Interviewer: The target is Symplekin/Pta1 N-terminal domain-containing protein.

Target sequence: MERPSKDGEPPAVIDVTTSEKVVELLNQAALIPTDEKLTVLKQVQELIINKDPSLLDNFLDEIIAFQTDRSMEVRKFVIGFIEEACKRDNELLLRLIANLNLLLKDDSVNVVKKAILSLTQLYKVALQVGGAGRPEPTGPDRN

Starting minibinder sequence: NKKKKKKIEKQLEELLKAAQKIIEDYNKDIKKLYKKAKNGGKDAQKELKKAIKDYDKVKKILEKAMDALEKLIQ

Backbone model:
């Protein structure tokens, strides 16, 4: 049952066509070769991260599941998606620690390298948590 | 909120320790391949060269990450 409304609107429900497009793209990604799969997954990331971030909770688990894909390029994509998702919702980092741990143990050296580099980006995200204001870029405040 | 920030930072520290342990795992694999290459031919020596190259790549990236994290935390 939908919750459509105006002034009390649930914007995520209003973006049904974007949600339907994401479903279509994710179904395609499950069935196609690596090069085309990456193109489709990048479109999914664009639709969620840049167009309708309210969809993130709906599709996070399905996108993250690609971290076990046969292609290291797809597994590297998942690391980038984790970075973008955590920038949008800092608390996701706690939820995704186990996924990051597995990516650090990946069989591909290139996936391991990307996972290690992502830790610096995720620390930047962690430093922003709890600052309802903003961390001022002043050296003396850092301990 | 400070409590959440500390919890997240602690979890990231544990991931960093896991990354450092991965260096140990690469070293164990290199030790095995070194023994194999002493007795083996061309294929075993190629495996050893690749493993050393991969170890160097991961070690360099970890050093870069540690340097960047030190600047963020200090």
């Amino acid at each position: 049952m939908e919750r459509p409304s105006k002034d009390g609107e649930p914007p995520a429900v209003i973006d049904v066509t974007t949600s339907e497009k994401v479903v279509e793209l994710l179904n395609q990604a499950a069935l196609i070769p690596t090069d085309e799969k990456l193109t489709v997954l990048k479109q999914v990331q664009e639709l969620i991260i840049n167009k309708d971030p309210s969809l993130l909770d709906n599709f996070l688990d399905e996108i993250i599941a690609f971290q076990t894909d046969r292609s290291m390029e797809v597994r590297k994509f998942v690391i980038g998606f984790i970075e973008e998702a955590c920038k949008r919702d800092n608390e996701l980092l706690l939820r995704l620690i186990a996924n990051l741990n597995l990516l650090l143990k990946d069989d591909s050296v290139n996936v391991v390298k990307k996972a290690i580099l992502s830790l610096t980006q995720l620390y930047k995200v962690a430093l922003q948590v709890g600052g309802a204001g903003r961390p001022e870029p002043t050296g003396p405040d850092r301990n | 909120n400070k409590k959440k920030k500390k919890k997240i930072e602690k979890q990231l520290e544990e991931l960093l320790k896991a990354a450092q342990k991965i260096i140990e795992d690469y070293n164990k694999d290199i030790k095995k391949l070194y023994k194999k290459a002493k007795n083996g031919g061309k294929d075993a020596q190629k495996e050893l060269k690749k493993a050393i190259k991969d170890y160097d790549k991961v070690k360099k990236i970890l050093e870069k990450a540690m340097d960047a994290l030190e600047k963020l935390i200090q």

Designer: Every structure and change in binding here is computed, with nothing measured in a laboratory.

Interviewer: The first mutant changes the binder's E to S at position 9, in helix 1, and L to E at position 72, in helix 2. What happens?

Designer: Predicted binding is far weaker, so the starting design remains the running best. E9 only grazes the target's Y123 and L127, whereas L72 rests against its K124 and L127. The mutant cannot be placed reliably. Putting a charge in that nonpolar contact is a plausible cause, though neither mutation is isolated.

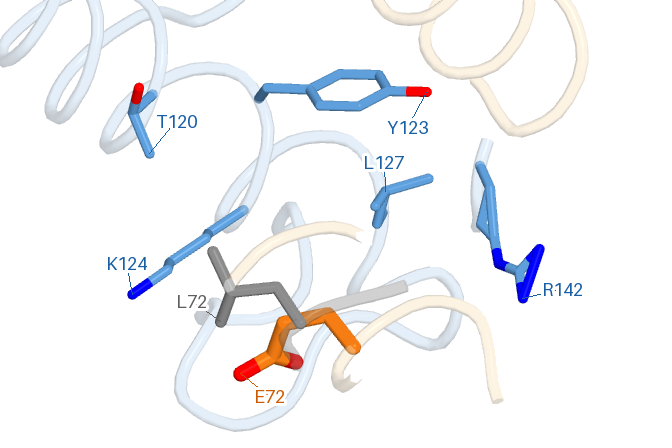
L to E at position 72, with the old side chain gray, the new one orange, and target residues including K124 and L127 blue. Dashes in these pictures mark polar contacts in a single prediction; the text goes by what most predictions agree on, which may be fewer bonds.

Interviewer: What about K to I at position 5, L to F at position 12 and L to E at position 72?

Designer: They are predicted to destabilize the complex greatly and are dropped. Originally, K5 touches the target's L127 and V129, and L12 lies against its L122 and Y123. No dependable arrangement emerges for the mutant. Glutamate at 72 is again a suspect, but either helix 1 mutation could contribute.

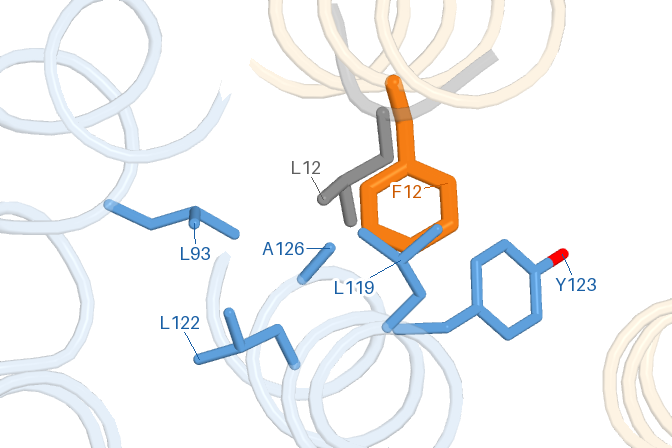
L to F at position 12, with target L119, L122 and Y123.

Interviewer: And E to K at position 13 with L to I at position 69?

Designer: Predicted binding is much weaker, and neither is kept. A backbone hydrogen bond between position 13 and target Y123 disappears. L69 touches the target's T120 and Y123, while I69 reaches only T120. The binder shifts, and its K4 loses a salt bridge to target E91. Isoleucine branches nearer the backbone and may fit poorly, though the charge reversal could also matter.

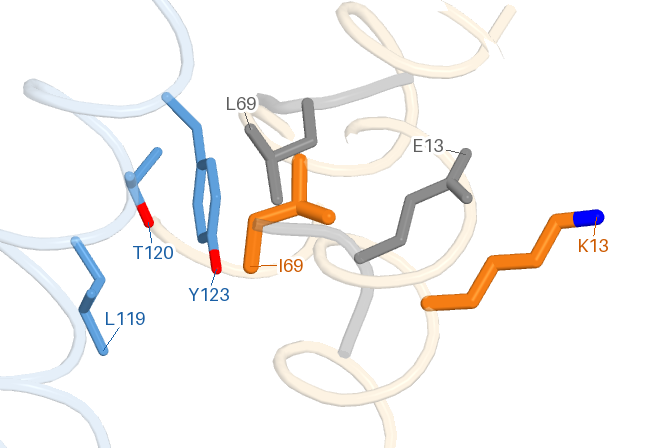
L to I at position 69 and E to K at position 13, with target T120 and Y123.

Interviewer: How does I to L at position 8, in helix 1, fare alone?

Designer: It is predicted to destabilize the complex, so the running best stands. Leucine retains isoleucine's contacts with the target's L93, L94 and A126 and adds V129. These contacts don't explain the loss.

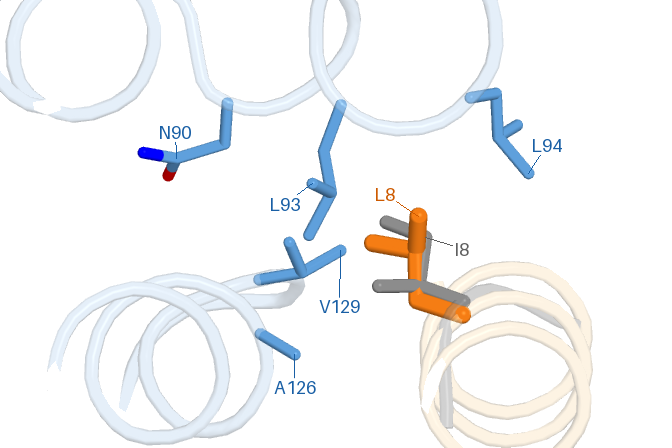
I to L at position 8, with target L93, L94, A126 and V129.

Interviewer: And K to R at position 5 alone?

Designer: Predicted binding is about the same, and the mutant is set aside. Arginine keeps the positive charge and still lies against the target's L127 and V129, though without lysine's hydrogen bond to the L127 backbone.

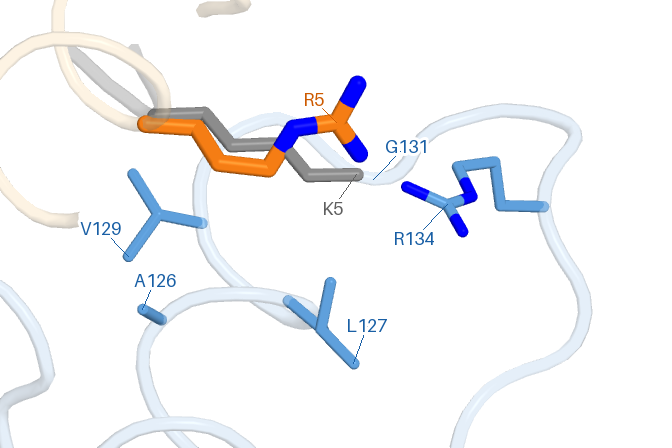
K to R at position 5, with target L127 and V129.

Interviewer: Suppose K to R at position 5 and I to L at position 8 come with L to F at position 15.

Designer: Predicted binding is stronger, and this mutant becomes the running best. The binder shifts: R5 hydrogen-bonds to the backbone of target L127, and L8 meets the target's L93, L94 and L127. Where L15 touches the target's I97, L100, N101, L104 and L119, F15 keeps only L104. In helix 2, A65 gains target T120 and L72 gains target Q128. The aromatic ring may reseat the helices favorably, since the other mutations don't help singly, but only the combination can take credit.

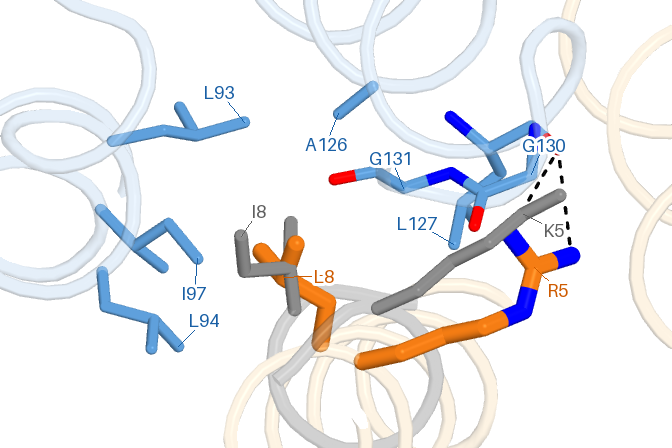
I to L at position 8 and K to R at position 5, with target L93, L94 and L127.

Interviewer: What of N to Y at position 1, at the binder's tip, with Q to L at position 11?

Designer: There is little change in predicted binding, so neither carries forward. Position 1 makes no lasting contact either way. L11 touches target I97 as glutamine does, and a backbone hydrogen bond to target Y123 brings no evident benefit.

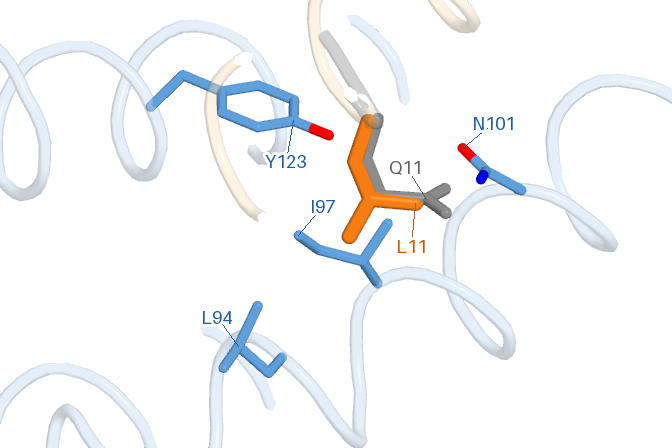
Q to L at position 11, with target I97 and Y123.

Interviewer: In helix 2, what do V to N at position 58 and I to Q at position 61 do?

Designer: They make predicted binding far weaker and are discarded. V58 only brushes the target, but I61 nestles against its K113, I116 and L117. The mutant has no trustworthy placement. I infer that polar amides suit this largely greasy patch poorly, because burying them sacrifices hydrogen bonds with water.

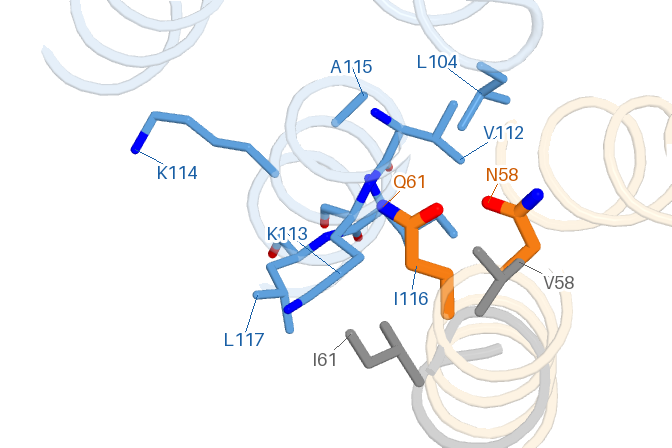
I to Q at position 61 and V to N at position 58, overlaid on the earlier pose, with target V112, K113, I116 and L117.

Interviewer: How about L to K at position 8 with L to E at position 72?

Designer: The pair is predicted to destabilize the complex severely, so both leucines stay. L8 contacts the target's L93, L94 and L127, and L72 its K124, L127 and Q128. Neither charged replacement holds a steady contact, and the binder sits differently. Both leucines probably help anchor it around target L127.

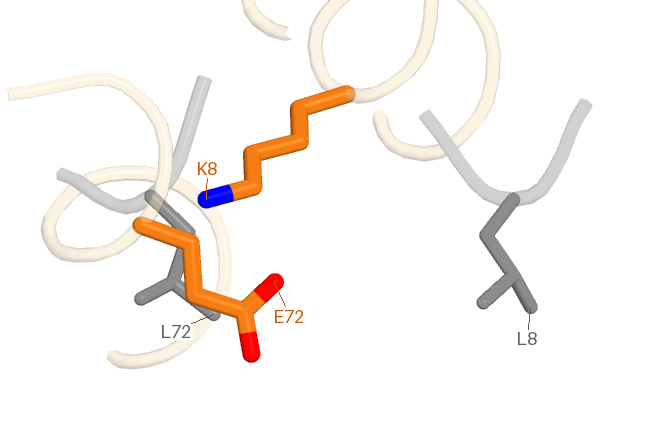
L to K at position 8 and L to E at position 72, with the old binder overlaid on the new pose and no target residue near enough to draw.

Interviewer: What follows from R to M at position 5?

Designer: Weaker predicted binding, so arginine stays. Methionine touches the target's L127 and G130, but its side chain cannot donate arginine's hydrogen bond to the L127 backbone. That may matter here, although the bond disappears without cost in the earlier single arginine mutant. Losing the charge is another possible reason.

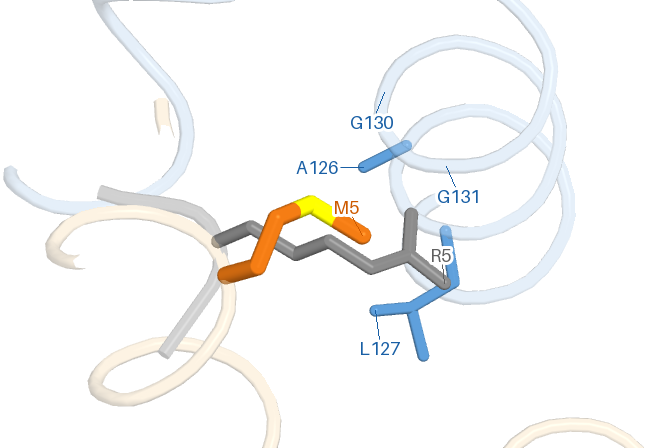
R to M at position 5, with target L127 and G130.

Interviewer: And I to L at position 61?

Designer: This mutation is predicted to stabilize the complex and joins the running best. Isoleucine contacts the target's K113, I116 and L117, and leucine keeps K113 and I116 in this prediction. Meanwhile, binder Q11 and L12 gain backbone hydrogen bonds to target Y123. Moving the branch while staying hydrophobic may let both helices settle better.

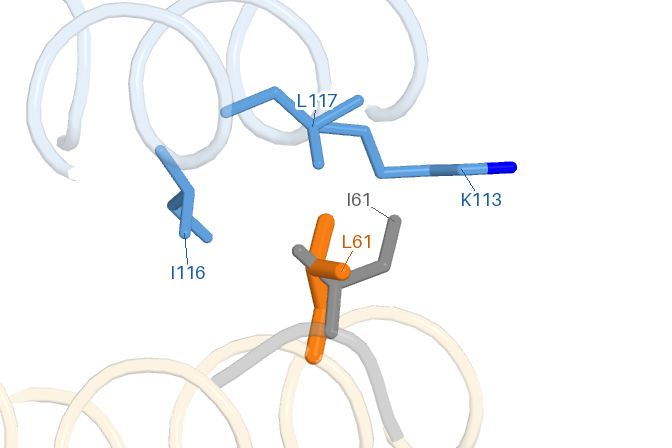
I to L at position 61, with target K113, I116 and L117.

Interviewer: What about E to K at position 9 together with K to E at position 57?

Designer: Predicted binding is stronger, and both enter the running best. K9 rests on target L127, which glutamate only skims. In helix 2, K57 hardly meets the like-charged target K113, whereas E57 forms a salt bridge with it. Binder K4 loses hydrogen bonds to target N90, and binder I22 leaves target L104. The new charge pairing is an appealing explanation, but its share isn't isolated.

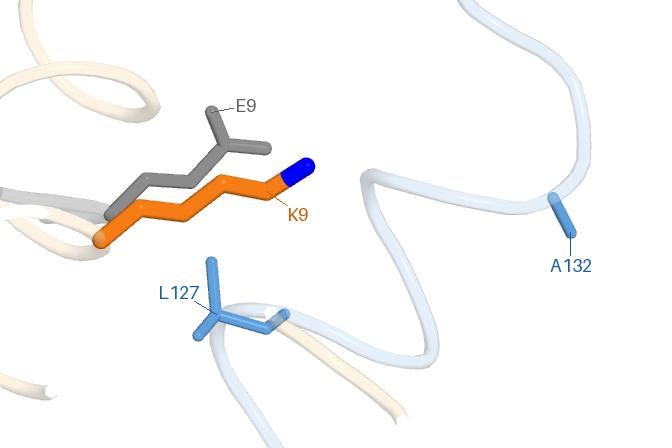
E to K at position 9, with target L127 and A132.

Interviewer: What does Q to G at position 11 do?

Designer: It leaves predicted binding essentially unchanged, and glutamine is retained. Glycine gives up the contact with target I97 and shows a backbone hydrogen bond to target Y123. The side chain here seems to contribute little.

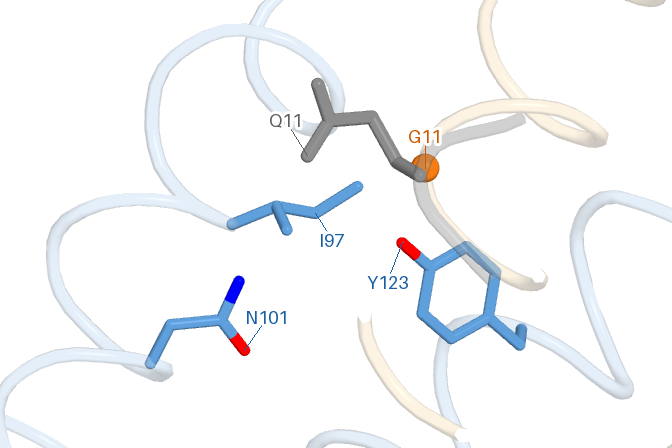
Q to G at position 11, with target I97, N101 and Y123.

Interviewer: Early in helix 1, how do K to R at position 4 and K to N at position 7 fare?

Designer: The complex is predicted to be about as stable, and neither is adopted. R4 preserves the salt bridge to target E91 but loses lysine's packing against E91 and L94. N7 touches target L94 just as K7 does.

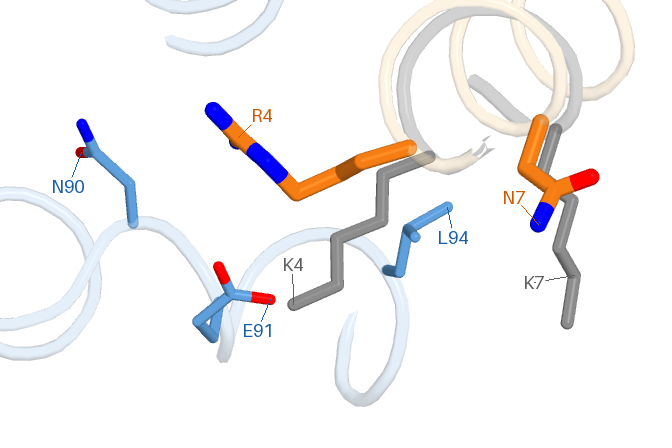
K to R at position 4 and K to N at position 7, with target N90, E91 and L94.

Interviewer: And K to F at position 4?

Designer: Predicted binding hardly moves, so lysine remains. Phenylalanine loses the salt bridge but still lies against the target's E91 and L94, adding N90. Either the packing compensates, or the bridge is worth little.

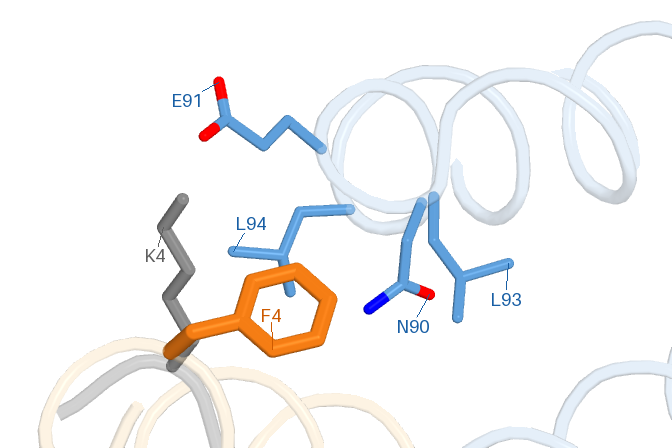
K to F at position 4, with target N90, E91 and L94.

Interviewer: Consider R to L at position 5, K to W at position 7 and V to M at position 58.

Designer: Predicted binding stays roughly level, and the running best is unchanged. L5 keeps target G130 but loses L127 and arginine's hydrogen bond, by now made to the G130 backbone. W7 touches target I97 as well as L94, and M58 trades target V112 for V109 and K113. The binder shifts, with its L8 and K9 leaving target L127 and its F15 gaining target L100 and N101. Gains and losses may cancel.

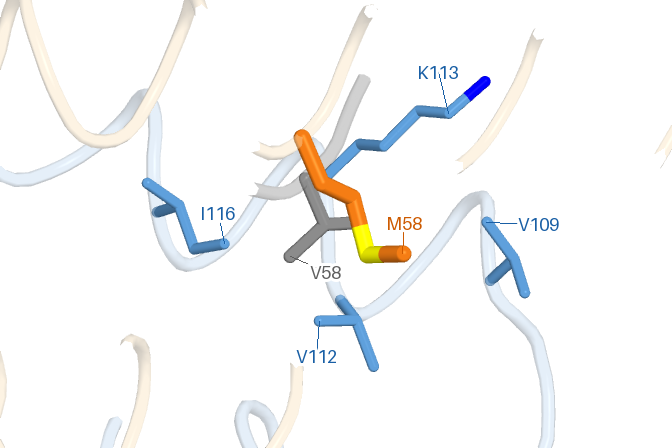
V to M at position 58, with target V109, V112 and K113.

Interviewer: What happens with Q to L at position 11 and L to F at position 12?

Designer: Predicted binding is far weaker, and both are rejected. L11 keeps target I97 and adds L94. L12 sits against target Y123 and shares a backbone hydrogen bond with it, while F12 scarcely reaches it. Leucine at 11 is tolerated in an earlier mutant, so I suspect the bulky ring fits poorly at 12, though it never appears alone.

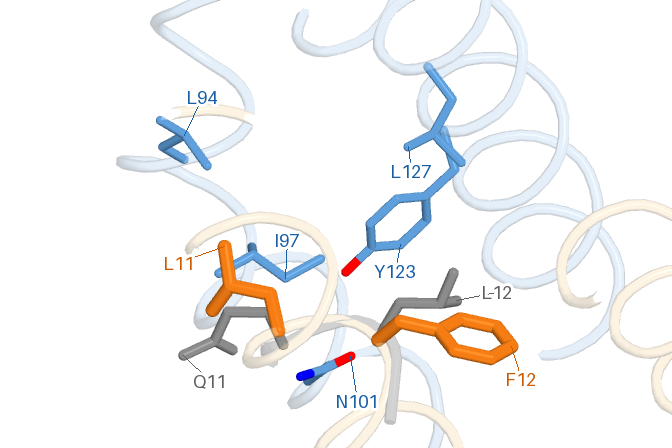
Q to L at position 11 and L to F at position 12, with target L94, I97 and Y123.

Interviewer: And K to L at position 7, L to Y at position 8 and V to Q at position 58?

Designer: Together they are predicted to destabilize the complex greatly, so none is kept. L7 still touches target L94, and Q58 adds target V109 to V112. As the binder shifts, Y8 loses target L93, gains N90 and A126, and hydrogen-bonds to the N90 backbone. Tyrosine may be too large for leucine's place, or a polar residue at 58 may be costly.

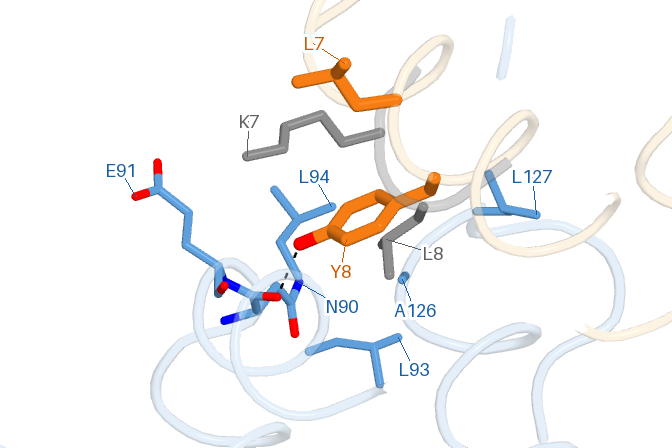
L to Y at position 8 and K to L at position 7, with the old binder overlaid on the new pose and target N90, L93, L94 and L127.

Interviewer: Which design is best overall?

Designer: The one carrying K to R at position 5, I to L at position 8, E to K at position 9, L to F at position 15, K to E at position 57 and I to L at position 61. Its predicted binding is far stronger than the starting design's, and its interface is modelled with confidence.

Final sequence: NKKKRKKLKKQLEEFLKAAQKIIEDYNKDIKKLYKKAKNGGKDAQKELKKAIKDYDEVKKLLEKAMDALEKLIQ

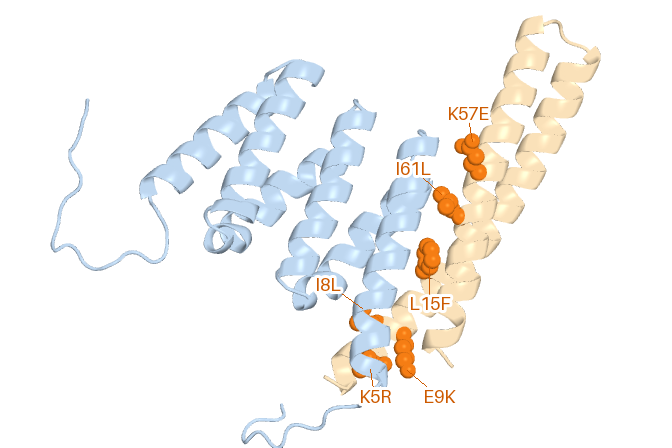
The whole final complex, with the target pale blue, the binder pale orange and side chains that differ from the start as orange spheres.

Interviewer: What does this target want from a binder?

Designer: The predictions favor a hydrophobic face spread across two helices. On the binder's helix 1, L8 meets target L93, L94 and L127, L12 meets target Y123, and F15 meets target L104 and L119. On helix 2, V58, L61 and L62 cover the target's V112, K113, I116 and L117, while A65, L69 and L72 follow its surface from T120 to Q128. Shape counts too: leucine is favored over isoleucine at 61, but at 8 it succeeds only in combination.

Around that face, they favor E57 opposite target K113, paired with K9 beside target L127, and R5 within hydrogen-bonding reach of the target's backbone. Binder positions 1, 4 and 11 tolerate change, as does 7 in some combinations.

They disfavor mutants with charges at 8 or 72, aromatic rings at 8 or 12, polar amides at 58 and 61, or isoleucine at 69 with lysine at 13. Those warnings all come from combined mutations, so the blame on any single residue remains an inference.